Side-chain replacements in a minibinder against a bacterial hydrolase

The target is a bacterial hydrolase: MINQDSKIIAVDFDGTIVEDKYPDIGKPMLFAFDTLRKLQEDGHRLILWTYRYGSKLQEAVDFCAENGVEFYAVNCSFTEEEFNMKTASRKINADLFIDDRNIGGFPGWGQVYHMISGESPDNESAGKPVKTKKKKGLFRF

The starting minibinder is: QRLSPAERRREARKILEEDLEANGVPEEEATPADFFISLVLLRDELRNPAKKRLRRRLARRQRRRRQ

Structure prediction before any mutation:
């Protein structure tokens, strides 16, 4: 099995980390911050990629920091990047994009972690066969 | 710490149920992937109990913010 490479992951805020209640901050989505913290612990870098700006952007950044998530960069490819159309793209440079408006929709934070990590719970049952019986998409442990 | 398979499922389900309740999500809407991440979180907390304390502290902070 190939080890997971670290990635730069762009993450939307409203509708992805929290429920979309813009301009207010909605309730955190199920497992959002747990997953984001785990992705950072796994060595990934997170970029906040949001249409928020000004004070509303700072509120989102602060909210995430309160939840133990500090971004590698915010609305840019790296912290010191200054946007200039002649020298930089408006699209940030990231390996992956997590957004509730992806064509396939937002699959939920548990699925996001599964897809990024490639982990299976069976590998972590201390070598004992607790086989999760999986059905396509609708499975209770 | 080593738990039996059944104990691991029970403990992971507690993590899942806590987060479902905190988010107001009915249990019927939980997916296998939600249970999967709960198992991952449990594994890390068994290896490093400070992570359980951190998760609980952050969850308490979020509940107080909404009140």
């Amino acid at each position: 099995m190939i080890n997971q490479d670290s990635k730069i992951i762009a993450v939307d805020f409203d509708g992805t980390i929290v429920e979309d209640k813009y301009p207010d901050i909605g309730k955190p989505m199920l497992f959002a911050f747990d997953t984001l913290r785990k992705l950072q612990e796994d060595g990934h870098r997170l970029i906040l990629w949001t249409y928020r700006y000004g004070s509303k952007l700072q509120e989102a950044v602060d909210f995430c920091a309160e939840n133990g998530v500090e971004f590698y960069a915010v609305n840019c490819s790296f912290t010191e990047e200054e946007f200039n159309m002649k020298t930089a793209s408006r699209k940030i440079n990231a390996d992956l994009f997590i957004d509730d408006r992806n064509i396939g929709g937002f699959p939920g934070w548990g699925q996001v972690y599964h897809m990024i990590s490639g982990e299976s719970p069976d590998n972590e049952s201390a070598g004992k066969p607790v086989k999760t019986k999986k059905k396509k998409g609708l499975f209770r442990f | 710490q080593r738990l039996s398979p059944a104990e691991r499922r029970r403990e992971a389900r507690k993590i899942l149920e806590e987060d479902l309740e905190a988010n107001g999500v009915p249990e019927e809407e939980a997916t296998p992937a939600d249970f999967f991440i709960s198992l991952v979180l449990l594994r890390d907390e068994l290896r490093n109990p400070a992570k359980k304390r951190l998760r609980r502290r952050l969850a308490r902070r979020q509940r107080r913010r909404r009140q």

All structures and outcomes here come from computational prediction and assessment of the interface, not from measurement.

1. The first candidate replaces D with Y at position 19, in binder helix 1, and predicted affinity goes up. The aspartate lies against target F31 but brings its negative charge near target D34. Tyrosine packs against target L30, F31 and D34 and hydrogen-bonds to D34, so the gain probably reflects both relief of repulsion and broader packing. This becomes the current lead.

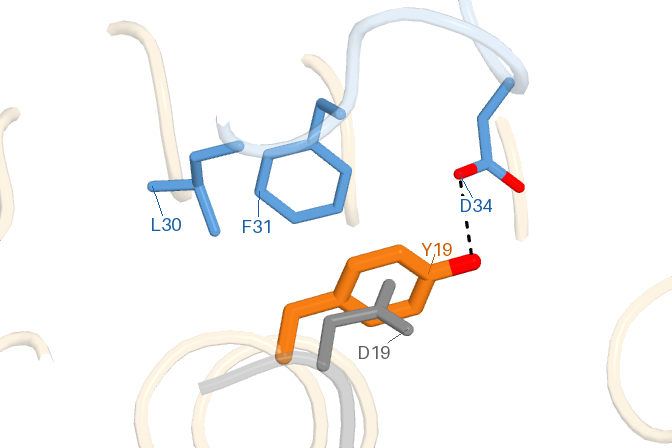
D to Y at position 19, with the old side chain gray, the new one orange, and target L30, F31 and D34 blue. In every panel, a dashed line is a polar contact in that particular model; the text counts only contacts that most of the models share.

2. D to E at position 34, in binder helix 2, is expected to weaken binding. The aspartate only grazes target L30 and F31, whereas the longer glutamate rests against F31. Pressing a carboxylate onto a hydrophobic surface may cost more than the contact returns.

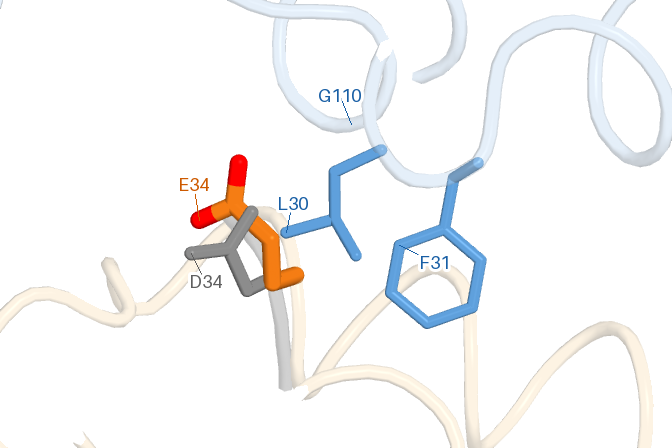
D to E at binder position 34, with target L30, F31 and G110.

3. With Y to L at position 19 and E to P at position 27, the candidate looks like a far worse binder than the current lead in the prediction. Binder Y19 engages target L30, F31 and D34, while binder E27, in a loop, merely brushes target K131. The candidate cannot be placed reliably on the target, so its contacts are unknown, and this pairing cannot apportion the blame.

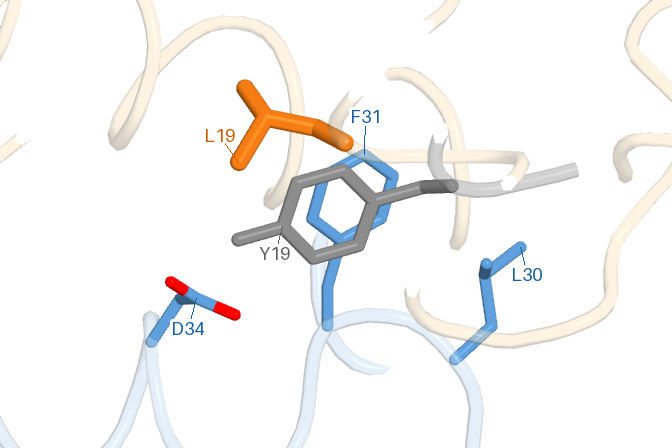
Y to L at position 19, overlaid on the earlier design's pose, with target L30, F31 and D34.

4. For L to Q at position 41, in helix 2, predicted affinity drops sharply. Leucine sits against target F31 and D34; with glutamine, no dependable bound arrangement emerges. A polar amide is probably a poor substitute for the hydrocarbon covering the F31 ring.

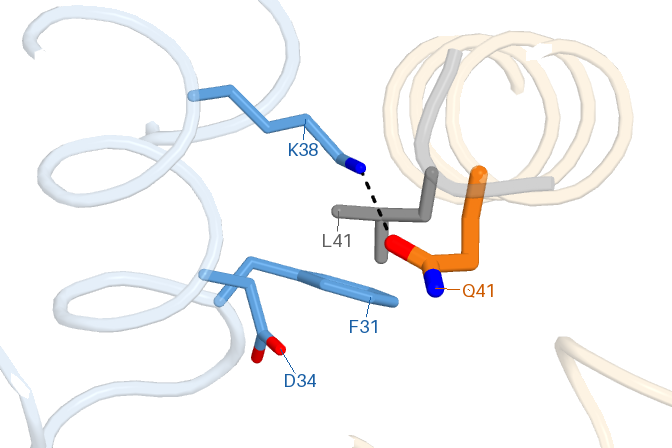
L to Q at position 41, with target F31, D34 and K38.

5. P to M at position 32 and D to W at position 44, both in helix 2, are together expected to weaken binding. Position 32 trades target L138 for V130. Tryptophan spreads over target R37, K38 and E41 but gives up the aspartate's salt bridge to K38, and binder K51 loses its bridge to target E41. The lost charge pairs may outweigh the new packing, though neither replacement is tested alone.

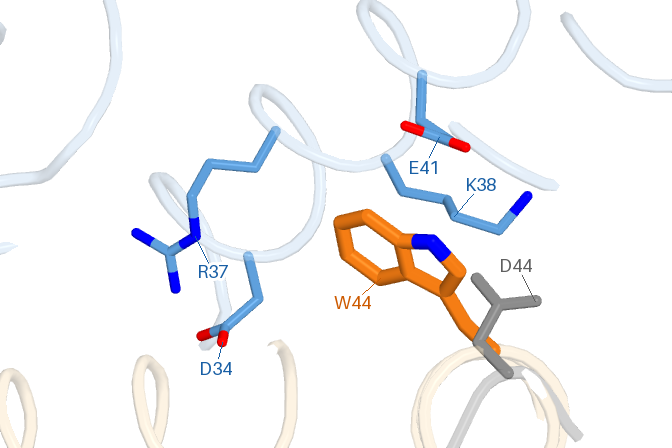
D to W at position 44, with target D34, R37, K38 and E41.

6. Y to L at position 19, now alone, is modelled as a worse binder than the current lead. Leucine keeps target F31 but loses L30 and D34, hydrogen bond included, and the binder shifts. Tyrosine thus seems to do more than remove a charge. The milder loss than in candidate 3 also suggests that the loop proline adds harm there.

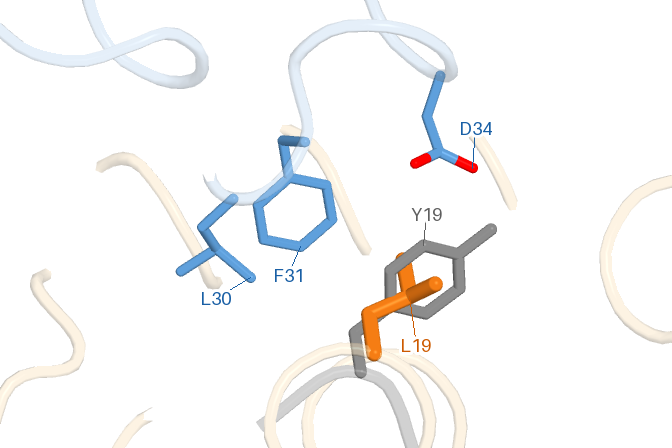
Y to L at position 19, with target L30, F31 and D34.

7. With K to N at position 51, in helix 3, predicted affinity goes down. Lysine forms a salt bridge with target E41, while the shorter, neutral asparagine finds no lasting partner. This single replacement suggests that the bridge is worth keeping.

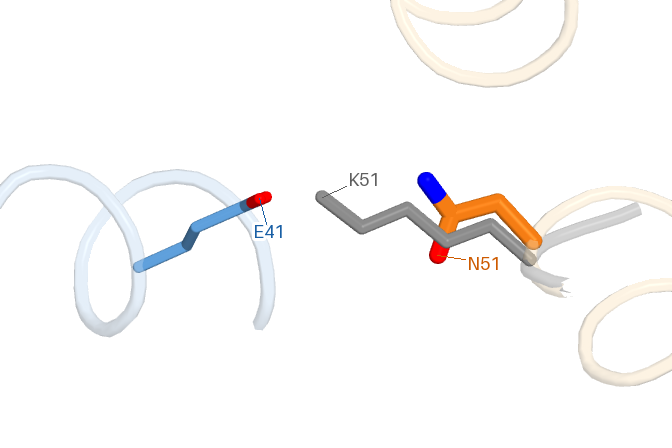
K to N at position 51, with target E41.

8. D to S at binder position 34 is expected to weaken binding greatly. The aspartate makes only glancing contact with target L30 and F31, yet the serine candidate has no trustworthy placement on the target. The contacts do not explain so large a loss.

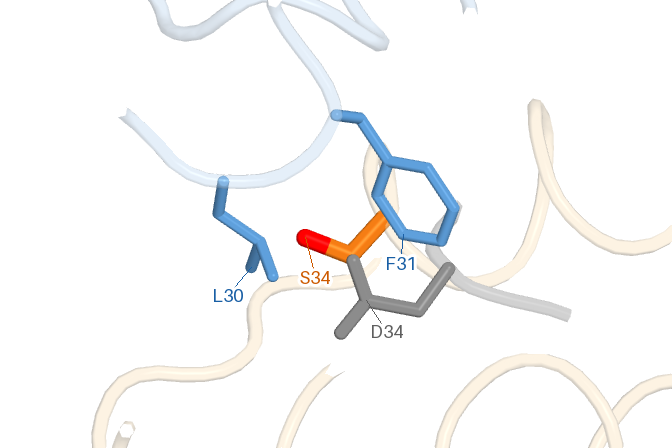
D to S at binder position 34, with target L30 and F31.

9. Combining L to Q at position 20, in helix 1, with L to W at position 58, in helix 3, gives a far worse predicted binder than the current lead. Position 20 skims target L30 either way. Position 58 exchanges packing against target R37 and N67 for a hydrogen bond to N67, and binder R61 loses its bond to the backbone of target E66. Either replacement could be responsible.

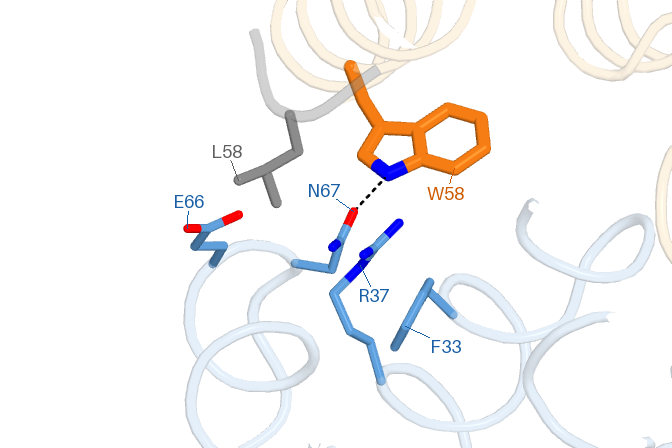
L to W at position 58, with target F33, R37, E66 and N67.

10. For A to S at position 33, in helix 2, predicted affinity stays about the same. Both residues lie against target G110 and Q111, although the binder's placement shifts. The added hydroxyl finds no hydrogen bond on the target and seems to offer little. The current lead keeps alanine.

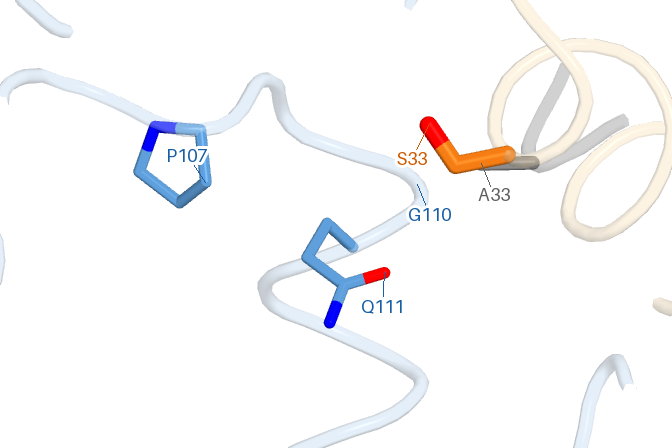
A to S at position 33, with target P107, G110 and Q111.

11. R to K at position 43, in helix 2, plus R to M at position 61, in helix 3, is expected to weaken binding severely. Binder R43 forms a salt bridge with target E119, and binder R61 hydrogen-bonds to the backbone of target E66. Neither new residue holds a steady contact, and the binder moves. Lysine keeps the charge but may lack arginine's reach, though the two effects cannot be separated.

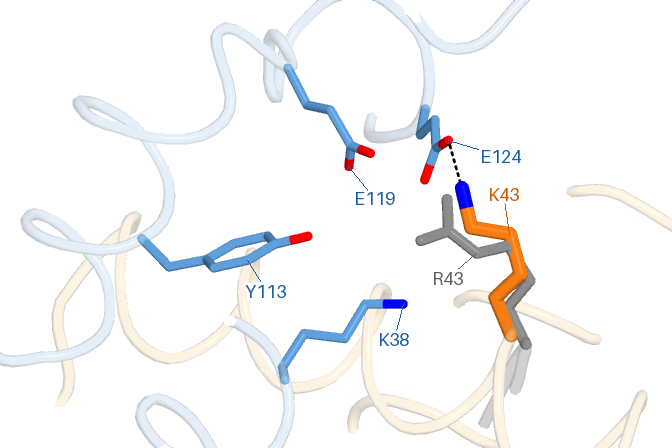
R to K at position 43, with target K38, Y113, E119 and E124.

12. With A to G at position 33 and L to W at position 58, the modelled candidate looks like a better binder than the current lead. Glycine retains only light contact near target G110 and Q111. Tryptophan keeps leucine's partners, target R37 and N67, and extends to E66 and G68. The broad ring may help, as may the room left by glycine, but neither is isolated. Since W58 is acceptable here, suspicion in candidate 9 leans toward binder Q20. Both replacements enter the current lead.

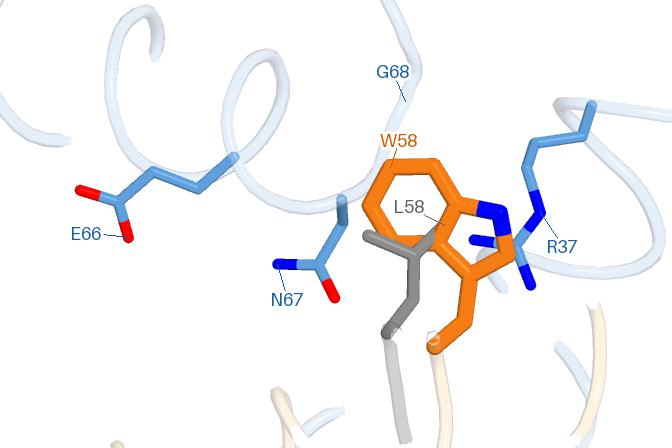
L to W at position 58, with target R37, E66, N67 and G68.

13. With Q to M at position 62, in helix 3, predicted affinity is essentially unchanged. Glutamine rests on target P28 and methionine makes no consistent contact, which suggests that this interaction contributes little. The replacement is not carried forward.

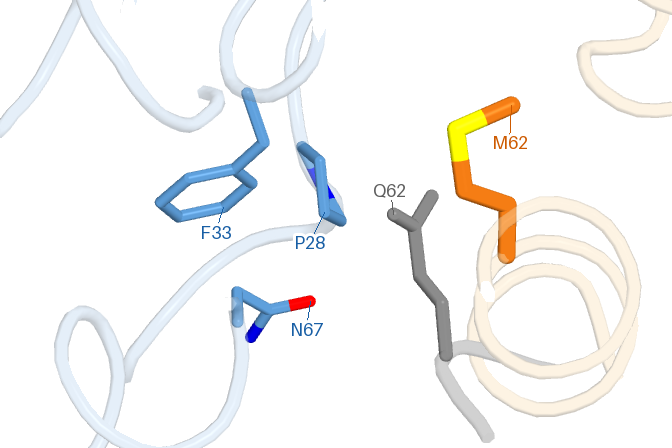
Q to M at position 62, with target P28, F33 and N67.

14. N to E at position 23, in helix 1, is expected to weaken binding. Both residues make a backbone hydrogen bond to target K27 and pack against target L30, but the binder shifts and its W58 leaves target R37 and E66. The local contacts give no clear cause; a charge beside the nonpolar L30 may be unfavorable.

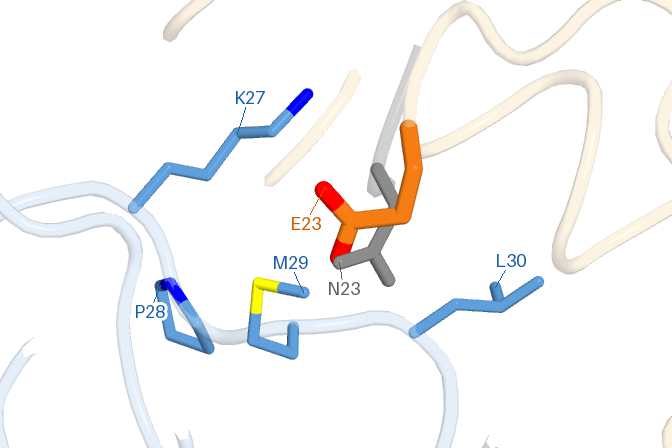
N to E at position 23, with target K27, P28, M29 and L30.

15. I to L at position 37, in helix 2, yields a worse predicted binder than the current lead. Both isomers contact target F31, G110 and Y113, but nearby binder L41 loses target D34. With hydrophobicity so similar, the branching of isoleucine probably fits this site better.

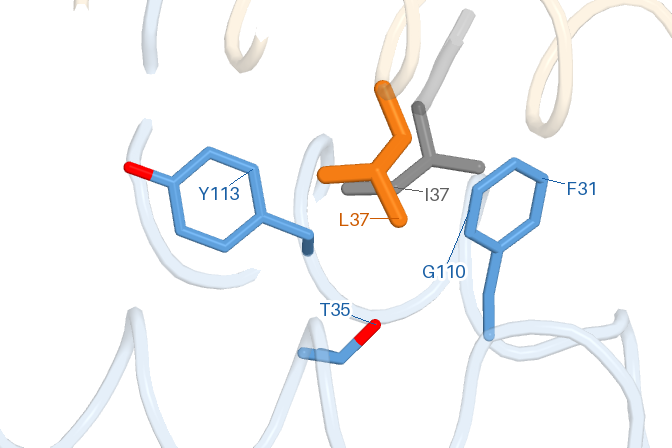
I to L at position 37, with target F31, T35, G110 and Y113.

16. For N to L at position 23, predicted affinity goes up. Leucine preserves the backbone bond to target K27 and the contact with L30, and adds target P28. Binder L20 and D34 also settle against target L30. Binder W58 leaves target R37 and E66 here too, now for P28, so that departure alone is unlikely to explain candidate 14. Both results fit a preference for a nonpolar side chain at position 23. This becomes the current lead.

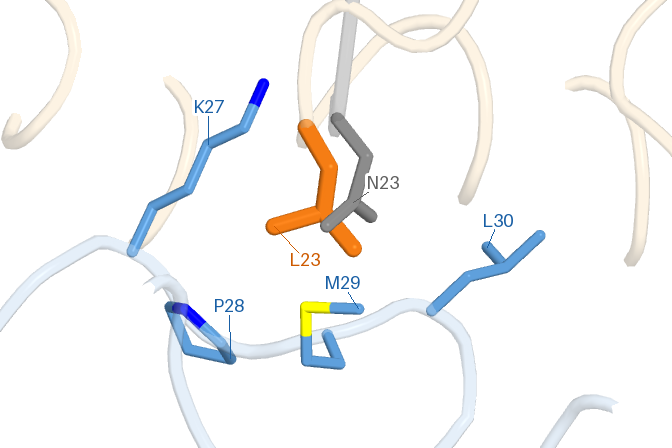
N to L at position 23, with target K27, P28, M29 and L30.

17. R to Y at position 43 together with R to I at position 65, in helix 3, is expected to weaken binding greatly. Tyrosine touches target D122 but forfeits the salt bridge to E119. Isoleucine loses arginine's hydrogen bond to the backbone of target I25 and its packing against target F63, and the binder shifts. As in candidate 11, lost arginine contacts are a plausible cause, with each replacement's share unknown.

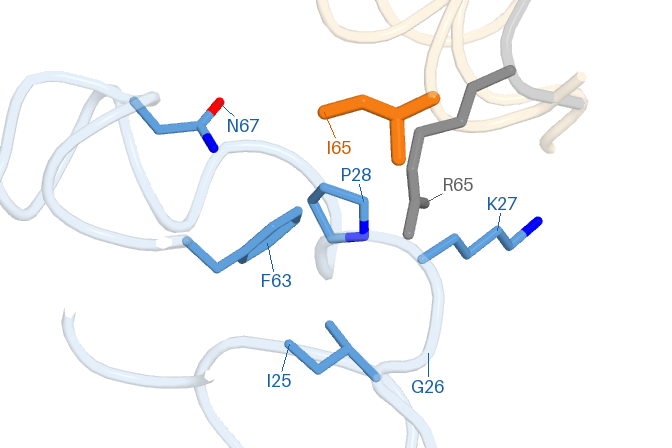
R to I at position 65, with target I25, G26, K27, P28, F63 and N67.

The best design is candidate 16, which is predicted to bind far better than the start. It carries D to Y at position 19, N to L at position 23, A to G at position 33 and L to W at position 58.

Its sequence is: QRLSPAERRREARKILEEYLEALGVPEEEATPGDFFISLVLLRDELRNPAKKRLRRRWARRQRRRRQ

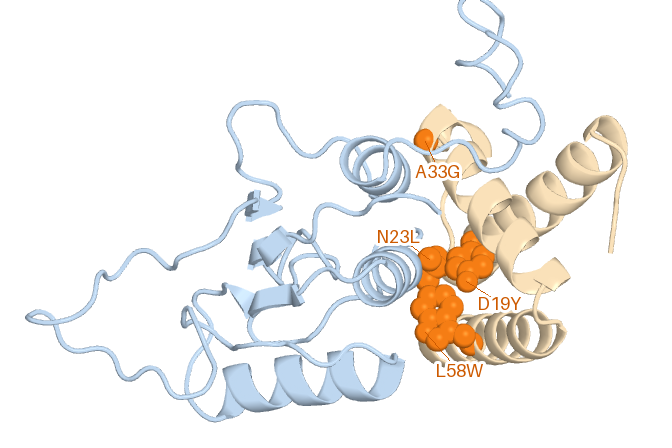
The final complex, with the target pale blue, the binder pale orange, and side chains that differ from the start as orange spheres.

The predictions favor a binder that covers target P28, L30 and F31 with well-fitted, largely nonpolar side chains: leucine at binder positions 23 and 41, isoleucine at 37, and at 19 a tyrosine that also hydrogen-bonds to target D34. Binder G33 and W58 are favored as a pair. Binder F36 and V40 extend the packing toward target H114 and Y113, though neither is varied.

Around this patch, the predictions favor keeping the salt bridges from binder R43, D44 and K51 to target E119, K38 and E41, respectively, along with the hydrogen-bonding binder arginines at 61 and 65. Of these, only K51 is tested alone. Position 62 appears more tolerant.

The predictions disfavor acidic residues at binder positions 19 and 23, a polar amide at 41, and probably proline at 27. They also favor leaving binder D34 in place, since both glutamate and serine fare worse even though the aspartate they replace is only lightly in contact with the target.